Shaping a minibinder against an ArsR-type domain

A proline near the start of a helix presents its rigid ring at this site, with small nonpolar side chains nearby and positively charged ones farther out. The target is an HTH arsR-type domain-containing protein, possibly just one domain of it, and the binder is a helical miniprotein of 82 residues. All structures and binding effects here come from computation, not measurement.

Target: MPDPSPEQPLYEIKANLFKALAHPARIRVLEILSTNGEPTAVSELLTATELEPTLLSQHLGVLKRHHVVTGNRTGNAVFYELAHPKISDLLVIARTFLIDTLGAQREQFDAISSLPPVTPR

Starting binder: MSKKEKLKKAIRRFLKGYEDFLFELKEEDENFDLDEIREDALDTFMMLYIEDLDDEDFDEIEKAFKEEWKKMVKDFLKKLNQ

Backbone model:
């Protein structure tokens, strides 16, 4: 973890990390960045998330402030990417956990094999 | 409406809701840098709105953005002290 305060205990740092992730729009941004696997233009994030520009700007700011993403300007464009590949692994673990727990609850109802799409706001 | 008035309107529309966002940050995380947030917001504004403004003077756009940002921050700080 780059640049943590030396006096702050790790469990508080972990809690702040999870607070940074705890919004559907921020999860959606991270999923897009993880899928792309390369720096992604803010204009592409706007299209993919369908967020208002101000809201996307705010969510990217939260993620950047907590070191979950990095932003870089190249010419007239700003690009974002995951700050570390472990963020993608964390998202996969969360997805696997949810599939396992929701799957166990739905085994007696075999009509649906997939979860509904999440629409961030 | 003049080019300057169109620019200010676009900035105010973009900054709508930023005051509430700053209150949310203060409630959840008291350790944030207003200048850093402004620069991130400016970068996004420039990229998303430059085509709508027709104006190629980036220094003028940055100056107008910082002026409107200061007004919003002034209101935020005033309400924070109430």
């Amino acid at each position: 973890m780059p640049d943590p305060s030396p006096e702050q205990p790790l469990y508080e740092i972990k809690a702040n990390l999870f607070k940074a992730l705890a919004h559907p729009a921020r999860i959606r941004v991270l999923e897009i960045l993880s899928t792309n696997g390369e720096p992604t233009a803010v204009s592409e994030l706007l299209t993919a998330t369908e967020l208002e520009p101000t809201l996307l700007s705010q969510h990217l700011g939260v993620l950047k402030r907590h070191h979950v993403v990095t932003g870089n300007r190249t010419g007239n464009a700003v690009f974002y990417e995951l700050a570390h590949p472990k963020i993608s692994d964390l998202l996969v673990i969360a997805r696997t956990f949810l599939i396992d727990t929701l799957g166990a609850q739905r085994e007696q109802f075999d009509a649906i094999s997939s979860l509904p799409p999440v629409t961030p706001r | 409406m003049s080019k300057k008035e169109k620019l200010k309107k676009a900035i105010r529309r973009f900054l709508k809701g930023y005051e509430d966002f700053l209150f949310e940050l203060k409630e959840e995380d008291e350790n944030f840098d207003l200048d850093e947030i402004r620069e991130d917001a400016l970068d996004t504004f420039m990229m998303l709105y430059i085509e709508d403004l027709d104006d190629e003077d980036f220094d003028e756009i940055e100056k107008a953005f910082k002026e409107e940002w200061k007004k919003m921050v002034k209101d935020f700080l005033k309400k924070l002290n109430q």

Edits always name binder residues. Each trial is compared with the template, the best design so far, which stays in place until a variant beats it.

The first trial is F58E, in the binder's fourth helix, where F58 grazes the target's N76. Would you keep this variant or drop it?

Prediction: Either way; binding hardly shifts. E58 forms a salt bridge with the target's R73, while the binder's D43 slips off the target's V78. An exposed charge pair may gain little over contact with water.

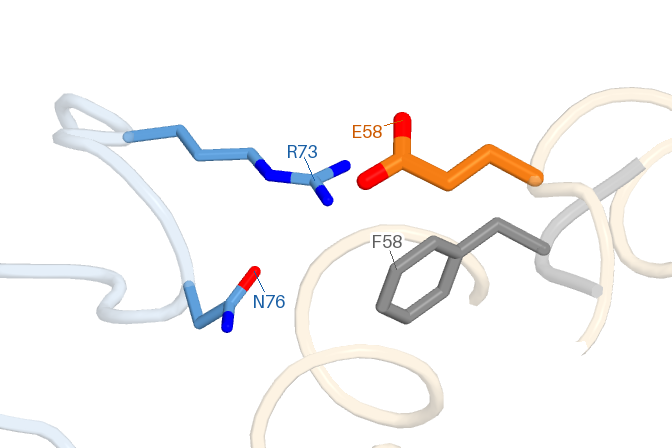
F58E near target R73 and N76, with the old side chain gray, the new one orange and target residues blue. Here and below, any dashes link polar atoms that lie close in one sampled model; the text goes by what most predictions agree on, which may be fewer bonds.

L48, in the third helix, rests against the target's L46 and P53. Does binding go down after L48R?

Prediction: No, it stays about level. Arginine keeps those contacts, probably because its long carbon stem can stand in for leucine.

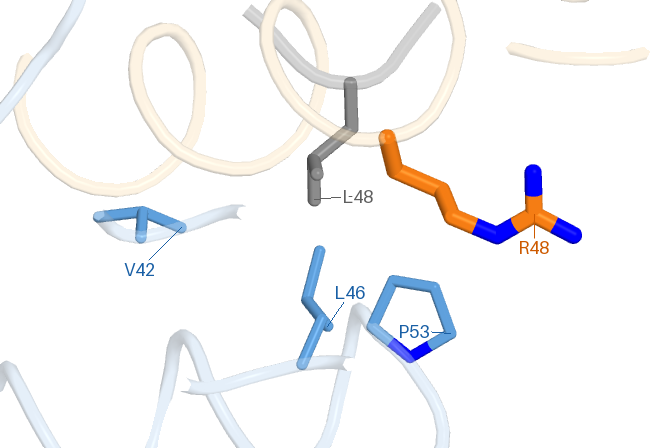
L48R with target V42, L46 and P53.

R13, in the first helix, brushes the target's T54, and F21, in the second, lies against the target's Q58 and V62. Is binding lost with R13K+F21M?

Prediction: No, it is roughly preserved. The variant cannot be placed confidently on the target, however, so no contacts explain the result.

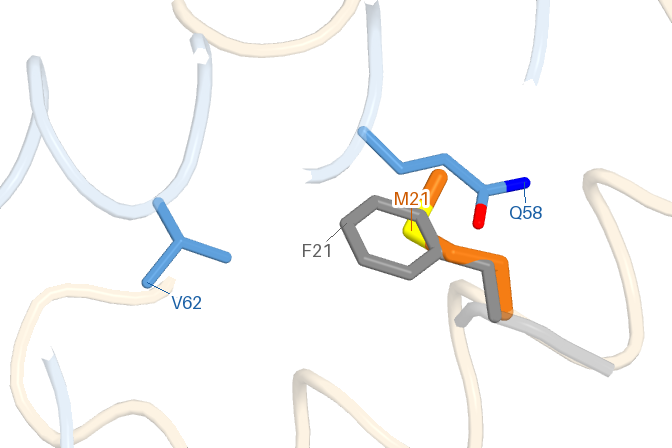
F21M with target Q58 and V62.

F21Y+E28Q changes that same ring along with E28, a second-helix residue that skims the target's K19. Would dropping this variant mean missing a better binder?

Prediction: No, it binds about the same. Y21 keeps the packing and adds a hydrogen bond to the backbone of the target's Q58, while Q28 still skims K19. The new bond may merely replace one with water.

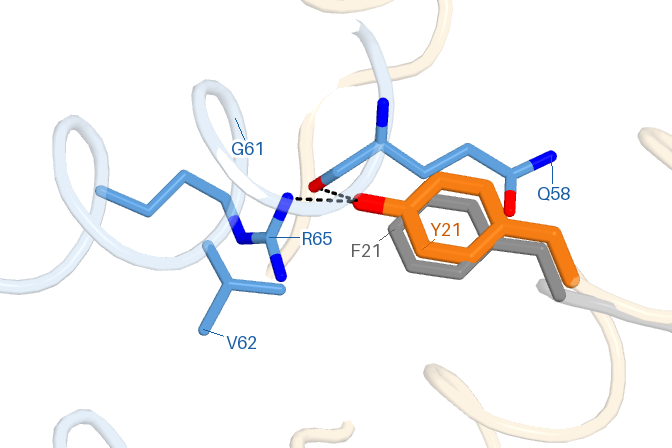
F21Y with target Q58, G61, V62 and R65.

R13I+E28D alters the binder's light touches on the target's T54 and K19. Would it outcompete the template?

Prediction: Plausibly not; they look evenly matched. Both contacts remain faint, which may be why these swaps matter little.

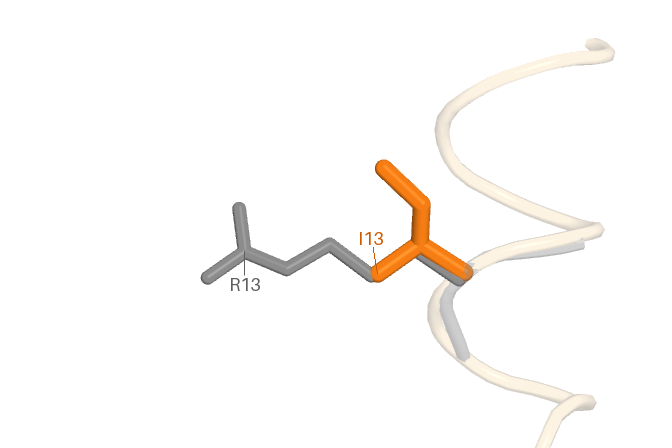
R13I, with no target residue close enough to draw.

The binder's loop residue D29 forms a salt bridge with the target's R65, and M47, in the third helix, covers the target's V42, S43, A77 and V78. Would you keep or drop D29W+M47V?

Prediction: Drop it; binding suffers. No reliable pose emerges. The lost charge pair or valine's branching, awkward in a helix, could contribute, but the edits cannot be separated.

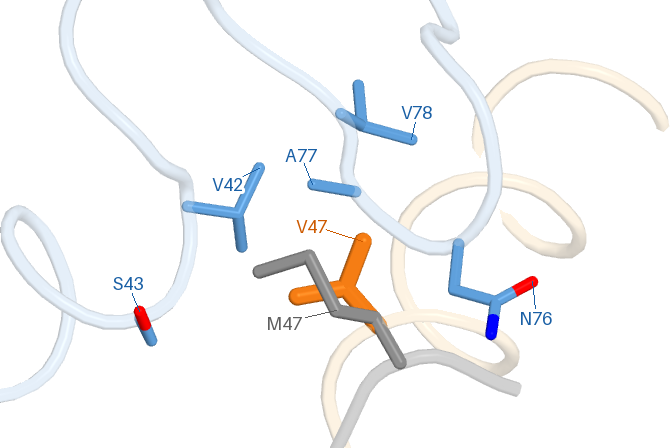
M47V with target V42, S43, A77 and V78.

Y18, in the second helix, packs against the target's T54 and Q58 and hydrogen-bonds to its S57. The loop residue N31 just reaches the target's R65. Does Y18H+N31Y lower binding?

Prediction: Yes, it goes down, and the pose is uncertain. A smaller, more polar ring may cover this surface poorly, though N31Y could also be responsible.

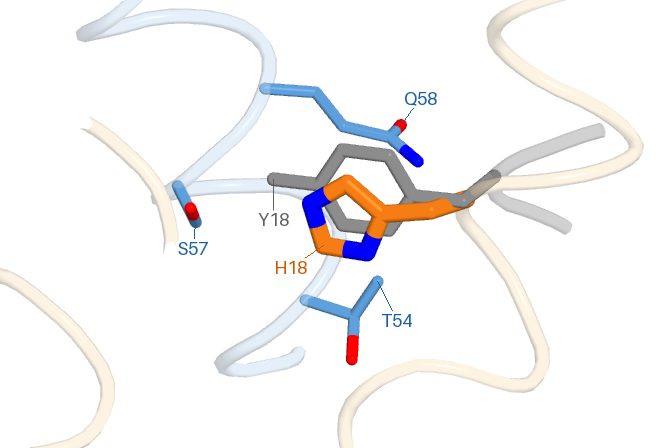
Y18H with target T54, S57 and Q58.

D29F+M47Q again replaces the partner of the target's R65 and the methionine over its V42 and V78. Is binding lost?

Prediction: No, it is about preserved. F29 settles against the target's K19 and H66, while Q47 packs on its V42 and A77 and hydrogen-bonds to the V78 backbone. These contacts may offset those given up.

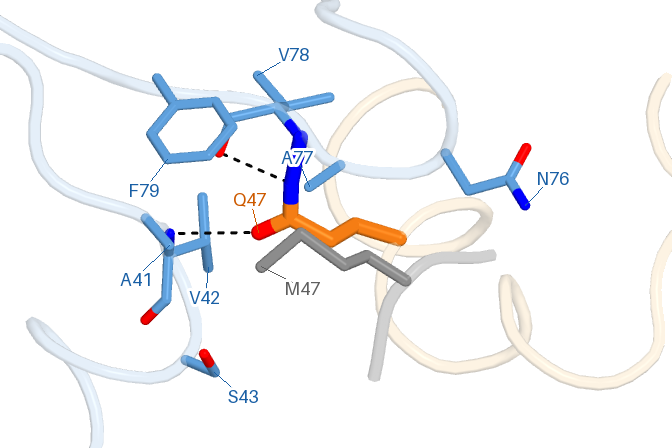
M47Q with target V42, A77, V78 and their neighbors.

E28L replaces only the glutamate at the fringe of the target's K19. Would skipping it mean missing a better binder?

Prediction: No; binding declines, and the pose becomes unreliable. So faint a contact hardly explains this. Since variants with glutamine or aspartate held level, polarity may matter more here than charge.

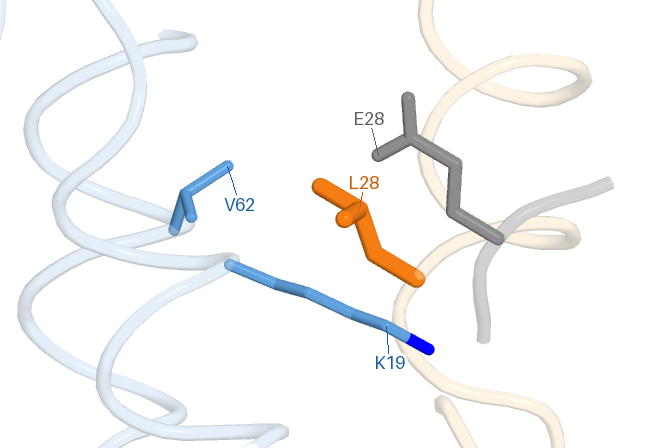
E28L with target K19 and V62.

Y18F+T44D removes the hydroxyl that bonds to the target's S57 and changes a third-helix threonine resting on that same serine. Would this variant outcompete the template?

Prediction: Yes, plausibly it would, and it becomes the template. F18 still packs on the target's T54 and Q58, while D44 hydrogen-bonds to its S57 and Y80. The binder's L48 gains contact with V42, though its F14 leaves P53 and its D43 leaves V78. A carboxylate suits those target hydroxyls, but neither edit can take the credit alone.

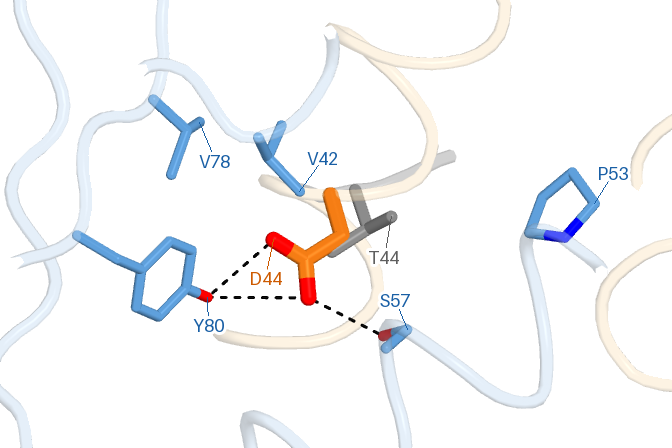
T44D with target S57, Y80, V42, P53 and V78.

The loop residue E30 has no lasting target contact, whereas D43, in the third helix, forms a salt bridge with the target's R73. Would you keep or drop E30P+D43G?

Prediction: Either way; binding hardly moves. P30 stays clear of the target, and G43 only grazes its V78. The bridge seems dispensable, perhaps offset as the binder's E28 reaches the target's H66 and its M47 reaches A41.

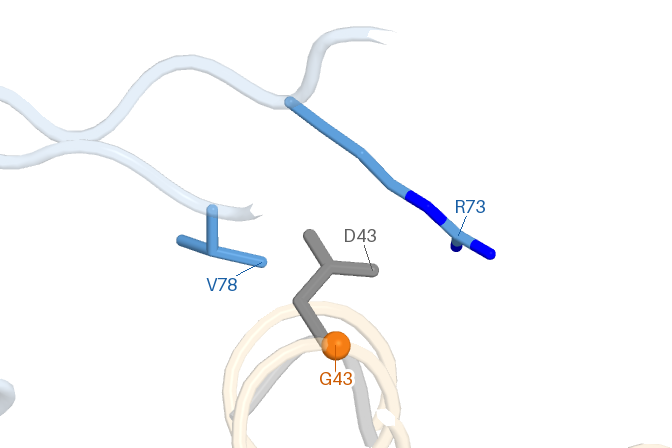
D43G with target R73 and V78.

F18 lies across the target's T54 and Q58. Does binding fall after F18M?

Prediction: Yes, it falls, leaving no trustworthy pose. A flexible chain probably covers this surface less well than the broad ring of phenylalanine or tyrosine.

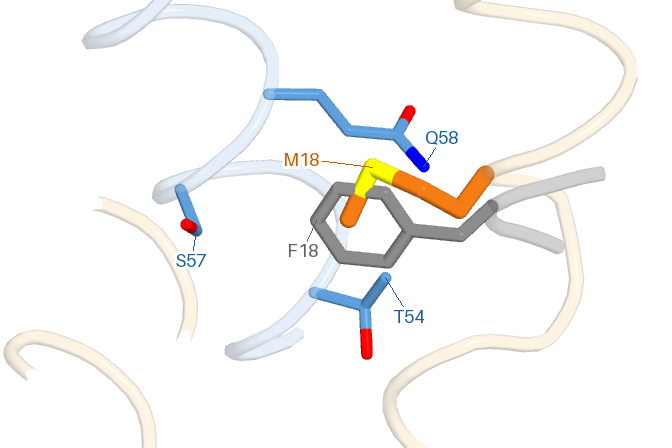
F18M with target T54, S57 and Q58.

E28L+L48E changes the glutamate near the target's K19 and the leucine now lying on its V42, L46 and P53. Is binding lost?

Prediction: Yes, it declines sharply, and the pose is uncertain. E28L already hurt an earlier template, but a carboxylate against this nonpolar patch probably adds to the cost.

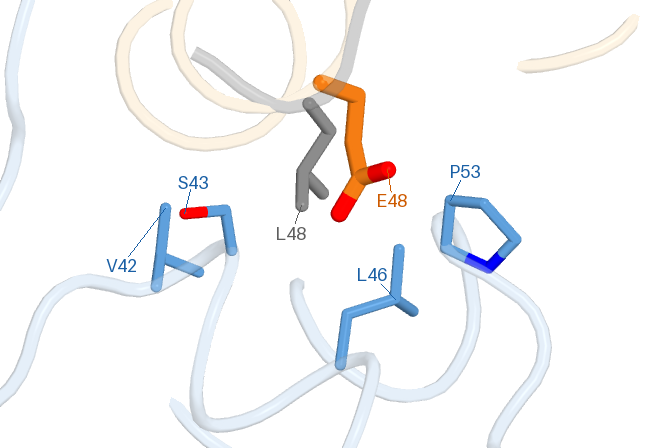
L48E laid onto the template's pose, with target V42, S43, L46 and P53.

A41S+L48Q changes that leucine again, plus a third-helix alanine that brushes the target's S57. Would passing it over mean missing a better binder?

Prediction: No; binding drops steeply, with no dependable pose. Glutamine, like glutamate, may bring a polar group too close to the patch, where the longer arginine could hold its charge clear. A41S may share the blame.

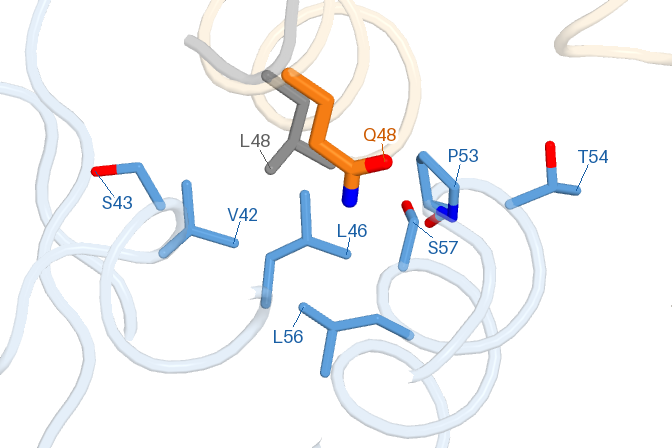
L48Q laid onto the template's pose, with target V42, L46, P53 and their neighbors.

M47 now contacts the target's V42, A77 and V78. Would M47A outcompete the template?

Prediction: Yes, plausibly by a wide margin, and it becomes the template. A47 still touches the target's A77 and V78, while the binder's L48 gains S43 and its F14 regains P53. A small, helix-friendly side chain may let the binder seat more closely, which branched valine might not allow.

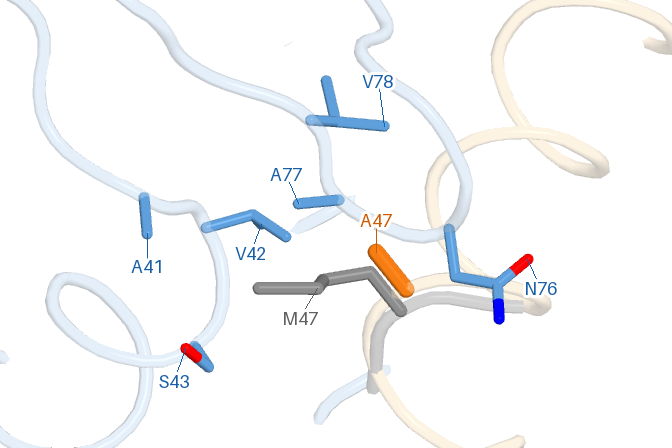
M47A with target V42, S43, A77 and V78.

Y49, in the third helix, leans on the target's P53. Would you keep or drop Y49F?

Prediction: Either way; binding is about unchanged. F49 makes the same contact, suggesting that the hydroxyl adds little.

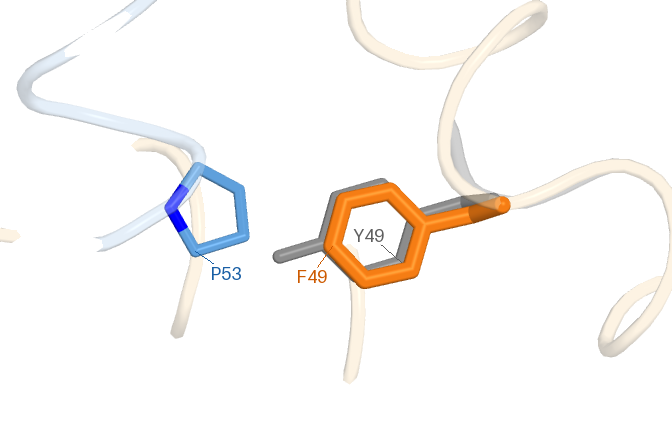
Y49F with target P53.

F21 packs against the target's Q58 and V62, and the loop residue D55 hydrogen-bonds to the target's N76. Does F21H+D55N lower binding?

Prediction: No, it goes up, and this variant becomes the template. H21 keeps only Q58, and N55 has no lasting contact. The binder's I37 replaces its L25 against the target's R65, and its F14 leaves P53. These contacts do not explain the gain, nor show which edit supplies it.

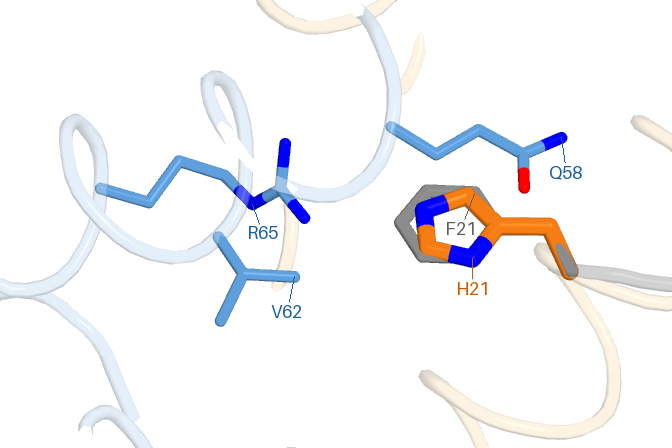
F21H with target Q58, V62 and R65.

Y49F+F58L changes the rings resting on the target's P53 and N76. Is binding lost?

Prediction: No, it is roughly preserved. F49 holds on to P53, L58 only skims N76, and the binder's F14 returns to P53. The ring at position 58 appears to contribute little.

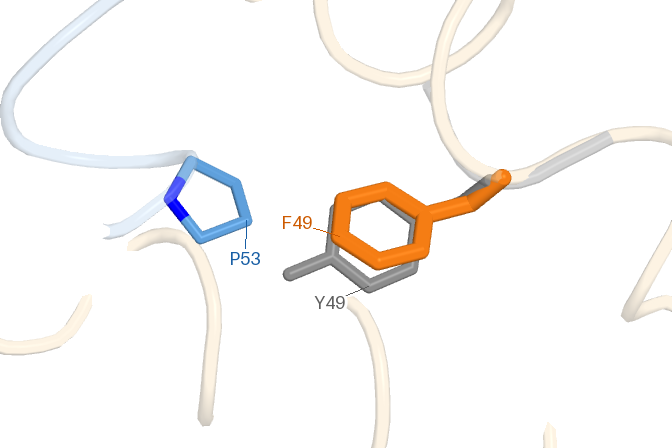
Y49F with target P53.

The best design overall carries Y18F+F21H+T44D+M47A+D55N. It is predicted to bind far better than the start, with a confidently modelled interface.

Final binder: MSKKEKLKKAIRRFLKGFEDHLFELKEEDENFDLDEIREDALDDFMALYIEDLDNEDFDEIEKAFKEEWKKMVKDFLKKLNQ

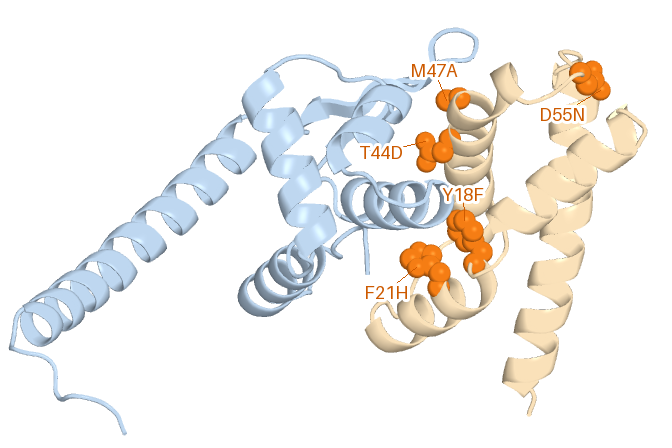
The final complex, with the target pale blue, the binder pale orange and side chains that differ from the start as orange spheres.

For this target, the predictions favor a binder with a broad aromatic ring at position 18, over the target's T54 and Q58, and leucine at 48, on its V42, L46 and P53. Their clearest preference is alanine over methionine at 47, against the target's A77 and V78. They also favor aspartate at 44, bonding to the target's S57 and Y80, and histidine at 21 with asparagine at 55, though these gains all come from paired edits.

The binder's F14 backbone bond to T54 and its D40 salt bridge to K64 persist in the final model but are untested, while pairing with the target's R73 looks optional. The predictions argue against methionine at binder position 18 and leucine at 28. Less certainly, since other edits accompany them, they also disfavor histidine at 18, valine at 47, and glutamate or glutamine at 48.